The target is the FAS1-like dehydratase domain-containing protein from *Bacillus vallismortis*.

Target sequence: MKLVPGMKTAPFCIEVTREAVKRFAKCVYFHNDTEDDTIVPPTLPITFWNEVKIDWLSKFSKPVIHGKQSFFYQQPILVGKVYTCTITLKKITEKQGKRGRMLILDHELEGRQGESLHFTSSTTLIVYP

Starting binder sequence: DEDEDLSMFVRLYRNNLRAMGKAEGEDPEKGAEKVSKEAERKLLDGKSKSVTFDFMKYIPDFQ

Structure prediction before any mutation:
Amino acid sequence: MKLVPGMKTAPFCIEVTREAVKRFAKCVYFHNDTEDDTIVPPTLPITFWNEVKIDWLSKFSKPVIHGKQSFFYQQPILVGKVYTCTITLKKITEKQGKRGRMLILDHELEGRQGESLHFTSSTTLIVYP
Amino acid sequence: DEDEDLSMFVRLYRNNLRAMGKAEGEDPEKGAEKVSKEAERKLLDGKSKSVTFDFMKYIPDFQ
């Protein structure tokens, strides 16, 4: 499959449940000092990648490397809300590494309620084609 | 029985937090907690609208 900047997933829906928040918080050592179980870790969007098939990544047999991660909020993620998300491959950079040619794949995840953009997340993945 | 079934992306993120914590001279788990807590506090306090993790300096083959 040829990689092209602009490749994009179909929209997918994410429901933010207390259970999902609790599981993720444990995994990334998010400790809520107030014991308010409605507080959402602002890094939660990493989990949203589990809910969609990324066609351009499914072809690589070698492990994916996570190079960079950003989160940007217009509005916070709230328990009980449903967000419509997309992931777009924004940029492809080729680099020669010690183990051969690498592709640096920059992605953007967007999360919306209706037409309102609530958050974005940038993810850089490195693959060996 | 899925409690150890971390998705690839969550596992990669967690491992990078541990690598960052270790680079600061901490036990990997304690260091990961410190890094995660500090970044997330900034977003939760409303003092910043964004946070960025740069893991590339911790990837030997990338150098």
């Amino acid at each position: 499959m040829k990689l092209v900047p602009g490749m994009k997933t179909a929209p997918f829906c994410i429901e933010v449940t207390r259970e999902a928040v609790k599981r993720f918080a444990k995994c990334v050592y998010f400790h809520n000092d107030t014991e308010d179980d409605t507080i959402v870790p602002p890094t939660l969007p990493i989990t949203f990648w589990n809910e969609v098939k990324i066609d351009w990544l499914s072809k690589f047999s070698k492990p994916v490397i996570h190079g960079k991660q950003s989160f940007f909020y217009q509005q916070p993620i709230l328990v009980g809300k449903v967000y419509t998300c997309t992931i777009t491959l924004k940029k492809i950079t080729e680099k020669q590494g010690k183990r051969g040619r690498m592709l640096i794949l920059d992605h953007e995840l967007e999360g919306r309620q209706g037409e309102s953009l609530h958050f974005t997340s940038s993810t850089t993945l490195i693959v060996y084609p | 029985d899925e409690d150890e079934d971390l998705s690839m992306f969550v596992r990669l993120y967690r491992n990078n937090l541990r690598a960052m914590g270790k680079a600061e001279g901490e036990d990997p788990e304690k260091g990961a907690e410190k890094v995660s807590k500090e970044a997330e506090r900034k977003l939760l306090d409303g003092k910043s609208k964004s946070v960025t993790f740069d893991f590339m300096k911790y990837i030997p083959d990338f150098q």

Every structure and every change in binding described here is a computer model's prediction, not something observed in an experiment.

The first mutant carried two substitutions, V10A in the binder's first helix and V51G in its first strand. Its predicted binding was weaker than that of the starting design, which therefore stayed the best design so far. V10 had rested against the target's F24 and T47, and A10 reached only F24. V51 had touched the target's F71 with its side chain while its backbone hydrogen-bonded to the same residue; G51 kept only the backbone bond. Both replacements are smaller, so lost nonpolar contact is a likely reason, but the pair cannot be separated.

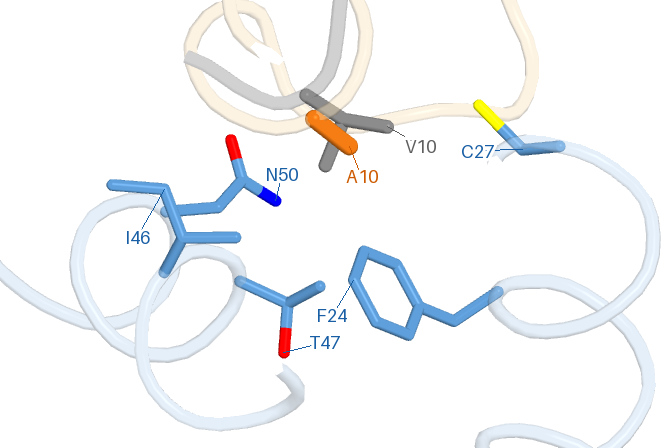
V10A in the first helix, with the old side chain in gray, the new one in orange and the target's residues, including F24 and T47, in blue. These views use one predicted model apiece and draw its polar contacts as dashes; some don't hold up in repeat predictions, and the text doesn't count them.

The next mutant made one substitution in the first helix, F9M. Predicted binding was about the same, and the starting design was kept. F9 had lain against the target's W49 and L125. M9 held both and also touched I46. Methionine is nonpolar and fairly large, which probably lets it stand in for phenylalanine here.

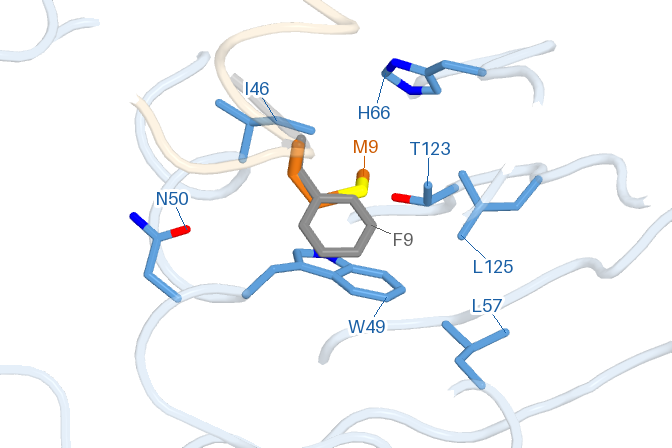
F9M in the first helix, near the target's I46, W49 and L125.

N16F and D61Y came together in the third mutant, the first in helix 1 and the second in the loop near the binder's end. The model predicted weaker binding, so the starting design remained the best. The N16 side chain had hydrogen-bonded to the backbone of the target's H66, and D61 had rested against the target's R99. Neither F16 nor Y61 found a lasting contact, and the binder's L6 and S7 also lost theirs, with C27 and N50. Phenylalanine cannot replace the side-chain hydrogen bond of asparagine, which may be part of the cause, though either substitution could be to blame.

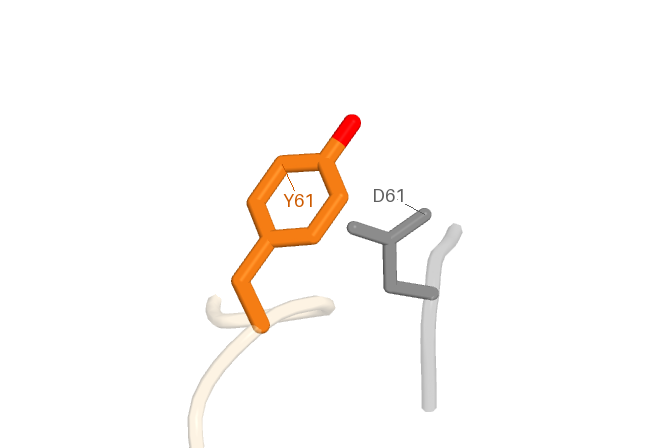
D61Y in the loop near the binder's end, with the old binder laid onto the new pose and no target residue close enough to be drawn.

Y13T replaced an aromatic residue in the middle of helix 1. Predicted binding was weaker, and the starting design again stood. Y13 had lain among the target's V28, T43, I46 and H66. T13 made only light contact with V28, I46 and H66, and the neighboring N16 lost its hydrogen bond to the backbone of H66. Threonine is probably too small to fill the space the ring had occupied.

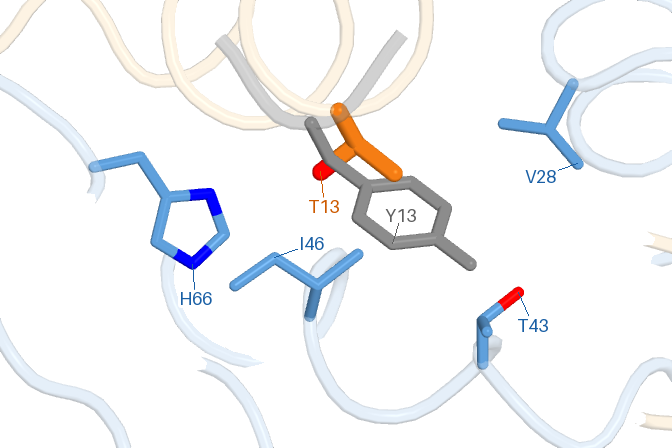
Y13T in the first helix, beside the target's V28, T43, I46 and H66.

The fifth mutant combined F9M with Y13F, both in helix 1. Its predicted binding was stronger, and it became the best design so far. M9 again touched the target's I46 as well as W49 and L125. F13 kept all four of the tyrosine's neighbors and added Q69. Since F9M alone had made no clear difference, the gain seems to need F13, alone or with M9. The contacts changed only modestly and do not fully explain the improvement.

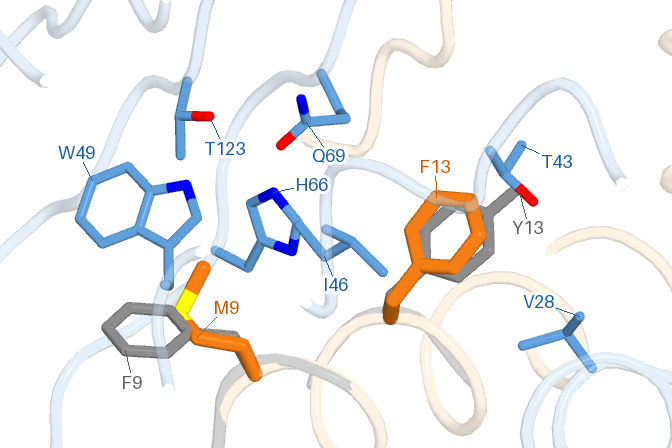
Y13F and F9M in the first helix, near the target's V28, I46, W49 and H66.

Starting from that design, E40A in the second helix was paired with Y58L in a loop. Predicted binding was stronger once more, and both substitutions were carried forward. E40 had been resting against the target's F30; A40 touched F30 and P42. Residue 58 had no lasting contact with the target before or after. Removing a negative charge from beside the nonpolar F30 and P42 may have helped, but the mutant does not show how much either substitution contributed.

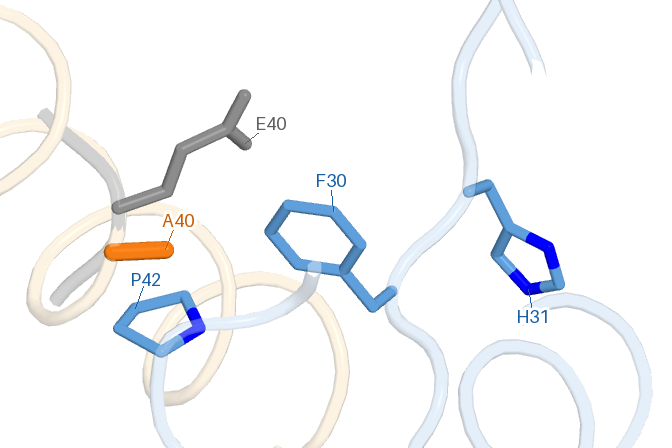
E40A in the second helix, near the target's F30, H31 and P42.

L12F in helix 1 and V51K in strand 1 were tried next. Weaker binding was predicted, and the best design so far was unchanged. F12 kept the target's H66 and gained V64. At position 51 the backbone hydrogen bond to the target's F71 survived, but the lysine side chain no longer rested against that ring. The binder's M8, L43 and T52 each lost a contact too. The lost nonpolar contact with F71 is a plausible cause, although L12F was present as well.

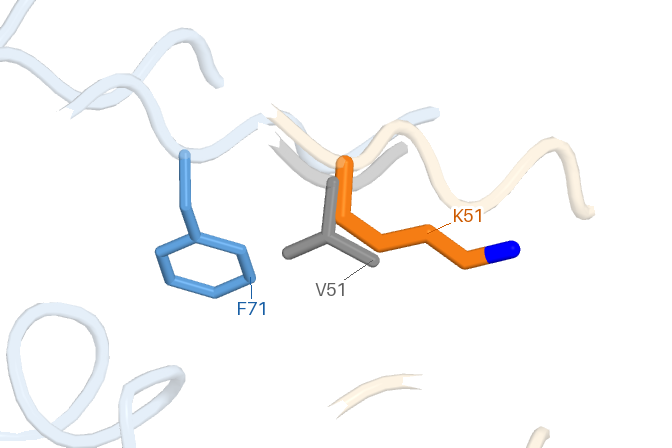
V51K in the first strand, beside the target's F71.

Another pair followed: R14L in helix 1 and K49I in the loop before strand 1. This mutant had weaker predicted binding and was not kept. R14 had used its side chain to hydrogen-bond to the target's Y29 and to the backbone of C27. L14 touched C27 and V28 instead. I49 kept the backbone hydrogen bond to the target's Y73 and added side-chain contact with it. Leucine cannot make the arginine's hydrogen bonds, so R14L is the likelier culprit, though this pair alone does not prove it.

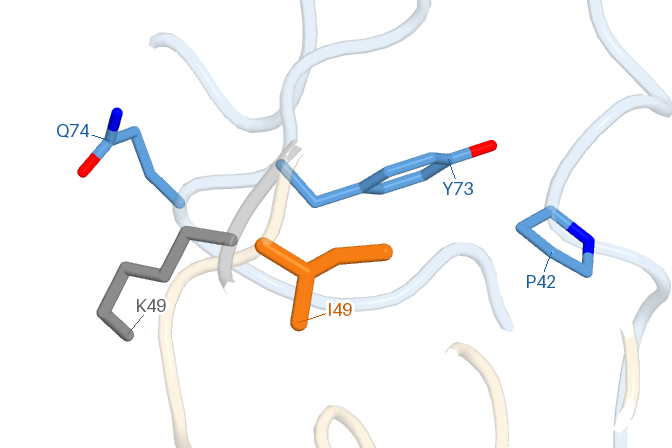
K49I in the loop before the first strand, near the target's P42, Y73 and Q74.

A40L returned to helix 2 as a single substitution. Predicted binding was stronger, and L40 joined the best design so far. A40 had touched the target's F30 and P42; L40 held both and reached T43, while the binder's L44 gained contact with P42. The binder's S36 lost a hydrogen bond to the backbone of V28, evidently without cancelling the benefit. The larger nonpolar side chain probably covers more of this patch than alanine could.

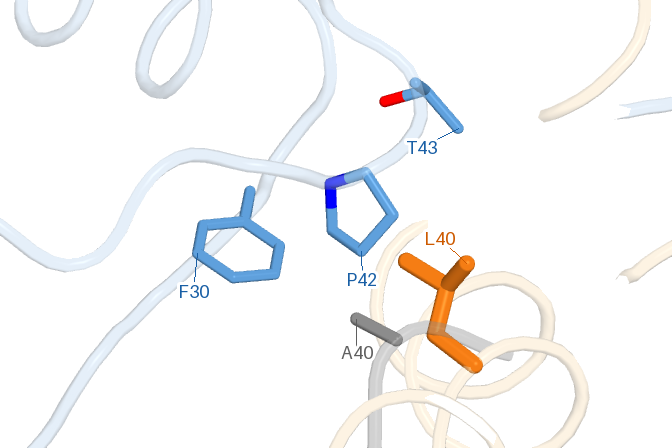
A40L in the second helix, near the target's F30, P42 and T43.

F53L, in strand 1, was also made alone. It gave weaker predicted binding, so F53 stayed. The backbone hydrogen bond to the target's Q69 was intact in both versions, but F53 had also rested against T43 and F71, and L53 touched neither. The binder's V10, L40 and L44 each lost a contact as well. Leucine lacks the broad, flat ring of phenylalanine, which may be why it could not hold both neighbors.

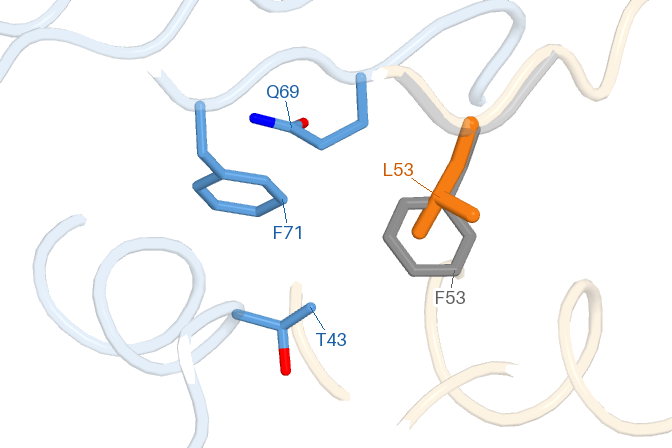
F53L in the first strand, near the target's T43, Q69 and F71.

M9F and F13Y together restored the starting residues at both helix 1 positions. Predicted binding was about the same, and the best design so far kept M9 and F13. F9 still touched the target's W49 and L125 but not H66, while Y13 kept V28, T43, I46 and H66 but not Q69. The advantage seen when these residues first changed was therefore not clearly visible in this later design. Both versions place large, mostly nonpolar side chains here, which may be what matters.

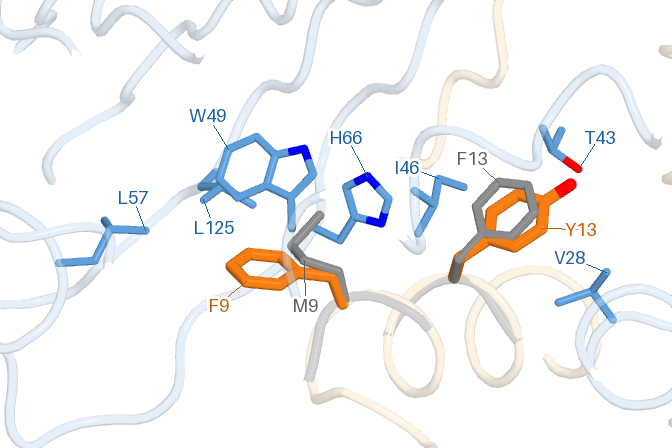
F13Y and M9F in the first helix, near the target's V28, I46, W49 and L125.

The following mutant joined L40N in helix 2 to V51R in strand 1. Its predicted binding was far weaker, and it was set aside. N40 still touched the target's F30 and P42 but lost T43. R51 kept its backbone hydrogen bond to F71 but lost the side-chain contact with the ring. Each substitution put a polar or charged group where a nonpolar one had met the target, a reasonable explanation for the large drop, though the two shares are unknown.

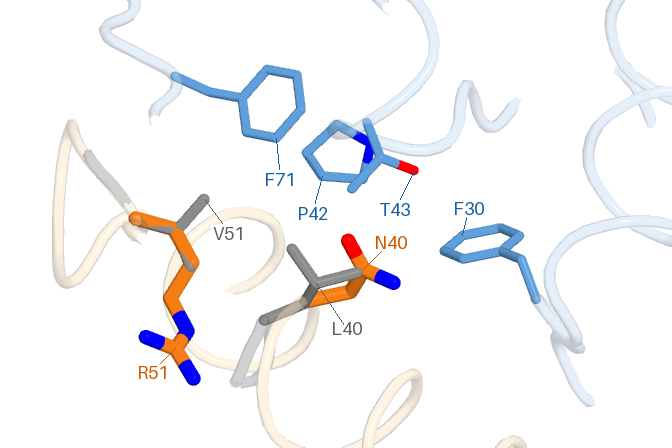
L40N in the second helix and V51R in the first strand, near the target's F30, P42, T43 and F71.

E2R, near the binder's start, was combined with E29K at the beginning of helix 2. Predicted binding was essentially unchanged, and neither was adopted. Residue 2 had no lasting contact in either form. Both E29 and K29 rested against the target's Y29, so the reversed charge apparently mattered little there. The binder's D61 gained a salt bridge with the target's R99, but this brought no clear benefit.

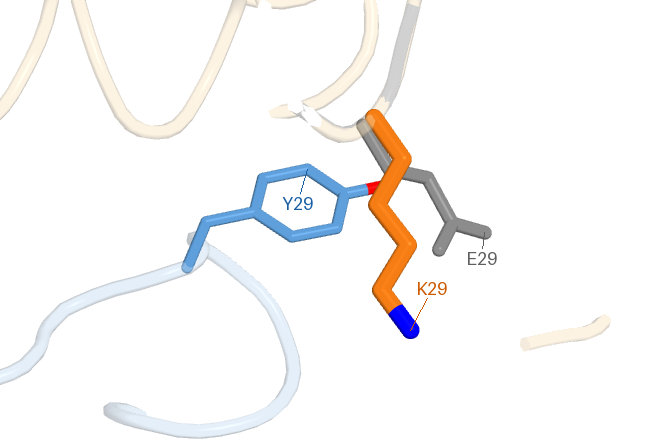
E29K in the second helix, beside the target's Y29.

F13L and E29D were then tested together. The model saw no clear difference in binding, and the best design so far stood. L13 kept the target's V28, T43 and I46 but lost H66 and Q69. D29 still lay against the target's Y29 and added a hydrogen bond to it. Leucine may be large and nonpolar enough for position 13, but a small loss there could also have been hidden by a gain at position 29.

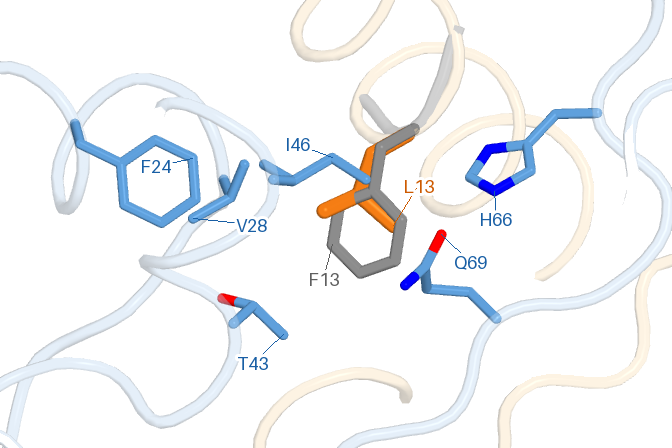
F13L in the first helix, near the target's V28, T43, I46, H66 and Q69.

S50E placed a charged residue in strand 1. Predicted binding was about the same, and S50 was retained. Both the serine and the glutamate rested against the target's F72, and no other contact changed. The added charge seems to be tolerated at this spot.

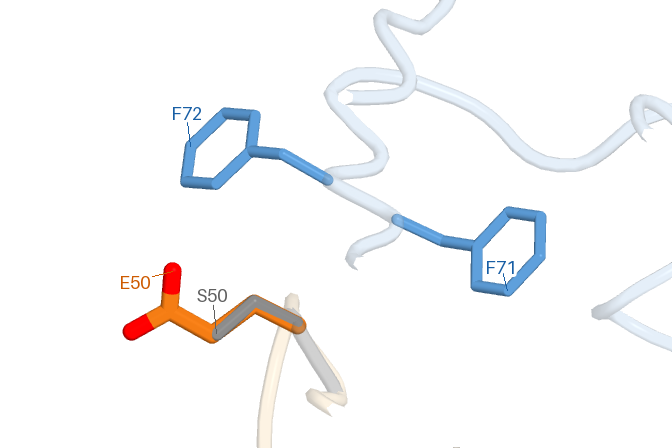
S50E in the first strand, near the target's F71 and F72.

E2R was next made by itself. Predicted binding did not change noticeably, and E2 was kept. Neither side chain had a lasting contact with the target, which fits the lack of effect.

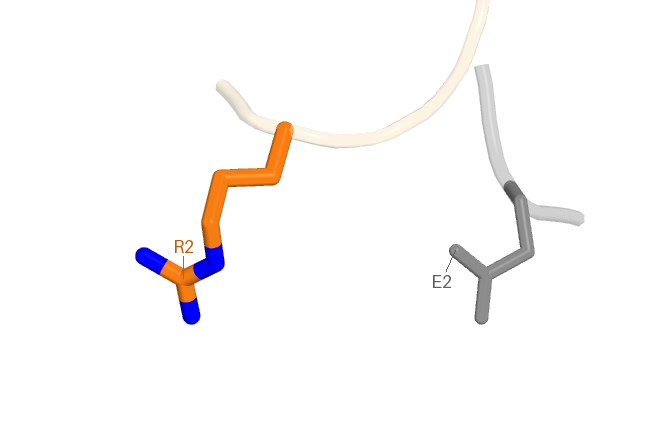
E2R near the binder's start, with the old binder laid onto the new pose and no target residue close enough to be drawn.

K49I was likewise isolated from its earlier partner. Predicted binding was about the same, and K49 stayed. The contact here is a hydrogen bond from the binder's backbone to the target's Y73, and it was present with either side chain. This strengthens the suspicion that R14L caused the earlier loss, although that mutant was built on a design with A40 rather than L40.

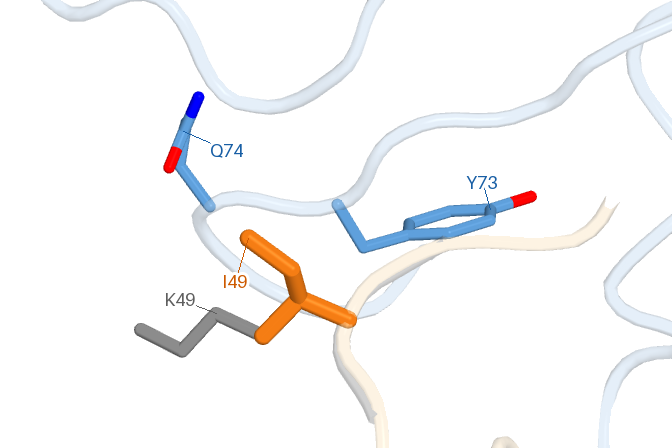
K49I in the loop before the first strand, near the target's Y73 and Q74.

F13Y in helix 1 was paired with E29S in helix 2. Predicted binding held about level, and the best design so far was not replaced. Y13 kept the target's V28, T43, I46 and H66 but gave up Q69. S29 still touched the target's Y29, while the binder's E33 lost contact with H31. Phenylalanine and tyrosine are similar in size and both aromatic, so their near equivalence here is unsurprising.

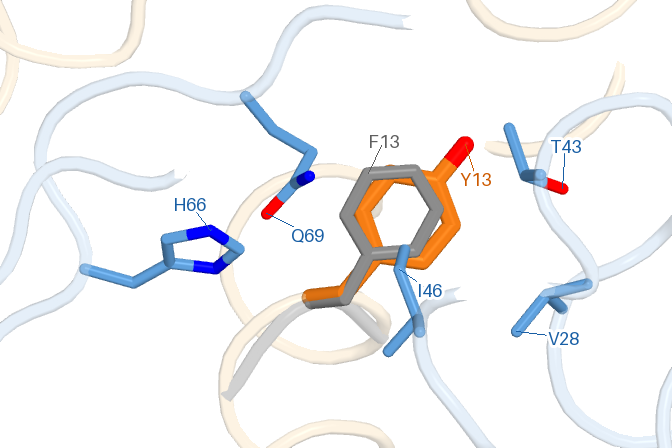
F13Y in the first helix, near the target's V28, T43, I46, H66 and Q69.

The overall best was the mutant that introduced L40. It differs from the starting design by F9M, Y13F, E40L and Y58L, and its predicted binding is far stronger.

Final binder sequence: DEDEDLSMMVRLFRNNLRAMGKAEGEDPEKGAEKVSKEALRKLLDGKSKSVTFDFMKLIPDFQ

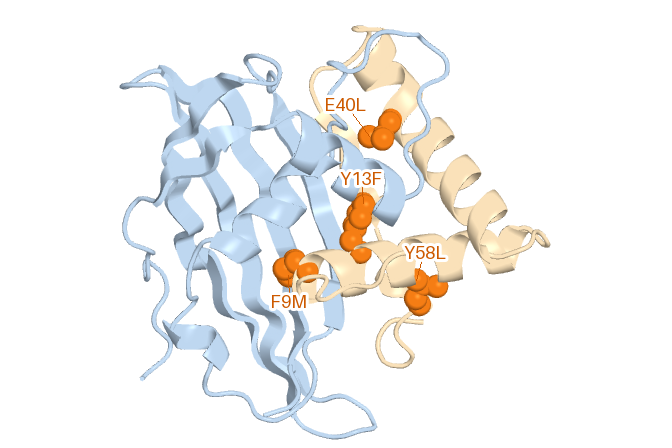
The whole final complex, with the target in pale blue, the binder in pale orange and the side chains that differ from the start as orange spheres.

What this target wants, according to the predictions, is a nonpolar face on two helices and a strand that pairs with its backbone. On helix 1, position 13 favors a large, mostly nonpolar side chain facing V28, T43 and I46: phenylalanine, tyrosine and perhaps leucine serve, while threonine is too small. Position 9 accepts phenylalanine or methionine against W49 and L125. R14 is worth keeping for its hydrogen bonds near Y29, and N16 for its bond to the backbone of H66, though both were replaced only alongside other residues.

On helix 2, position 40 favors leucine against F30, P42 and T43. Leucine's advantage over alanine was shown directly; the cases against glutamate and asparagine rest on paired substitutions. On strand 1, F53 should stay aromatic to reach T43 and F71. V51 is best left nonpolar, since glycine, lysine and arginine all lost its side-chain contact with F71, but each came with a second substitution. The same caution applies to shrinking V10.

Positions 2, 49 and 50 tolerated the changes tried, and position 29 appeared to as well, so they offer room to adjust other properties. The main things to avoid are small side chains in the helix 1 contact surface, polar ones facing F30 and P42, and any change at the strand that keeps the backbone bonds but gives up the side-chain contacts beside them.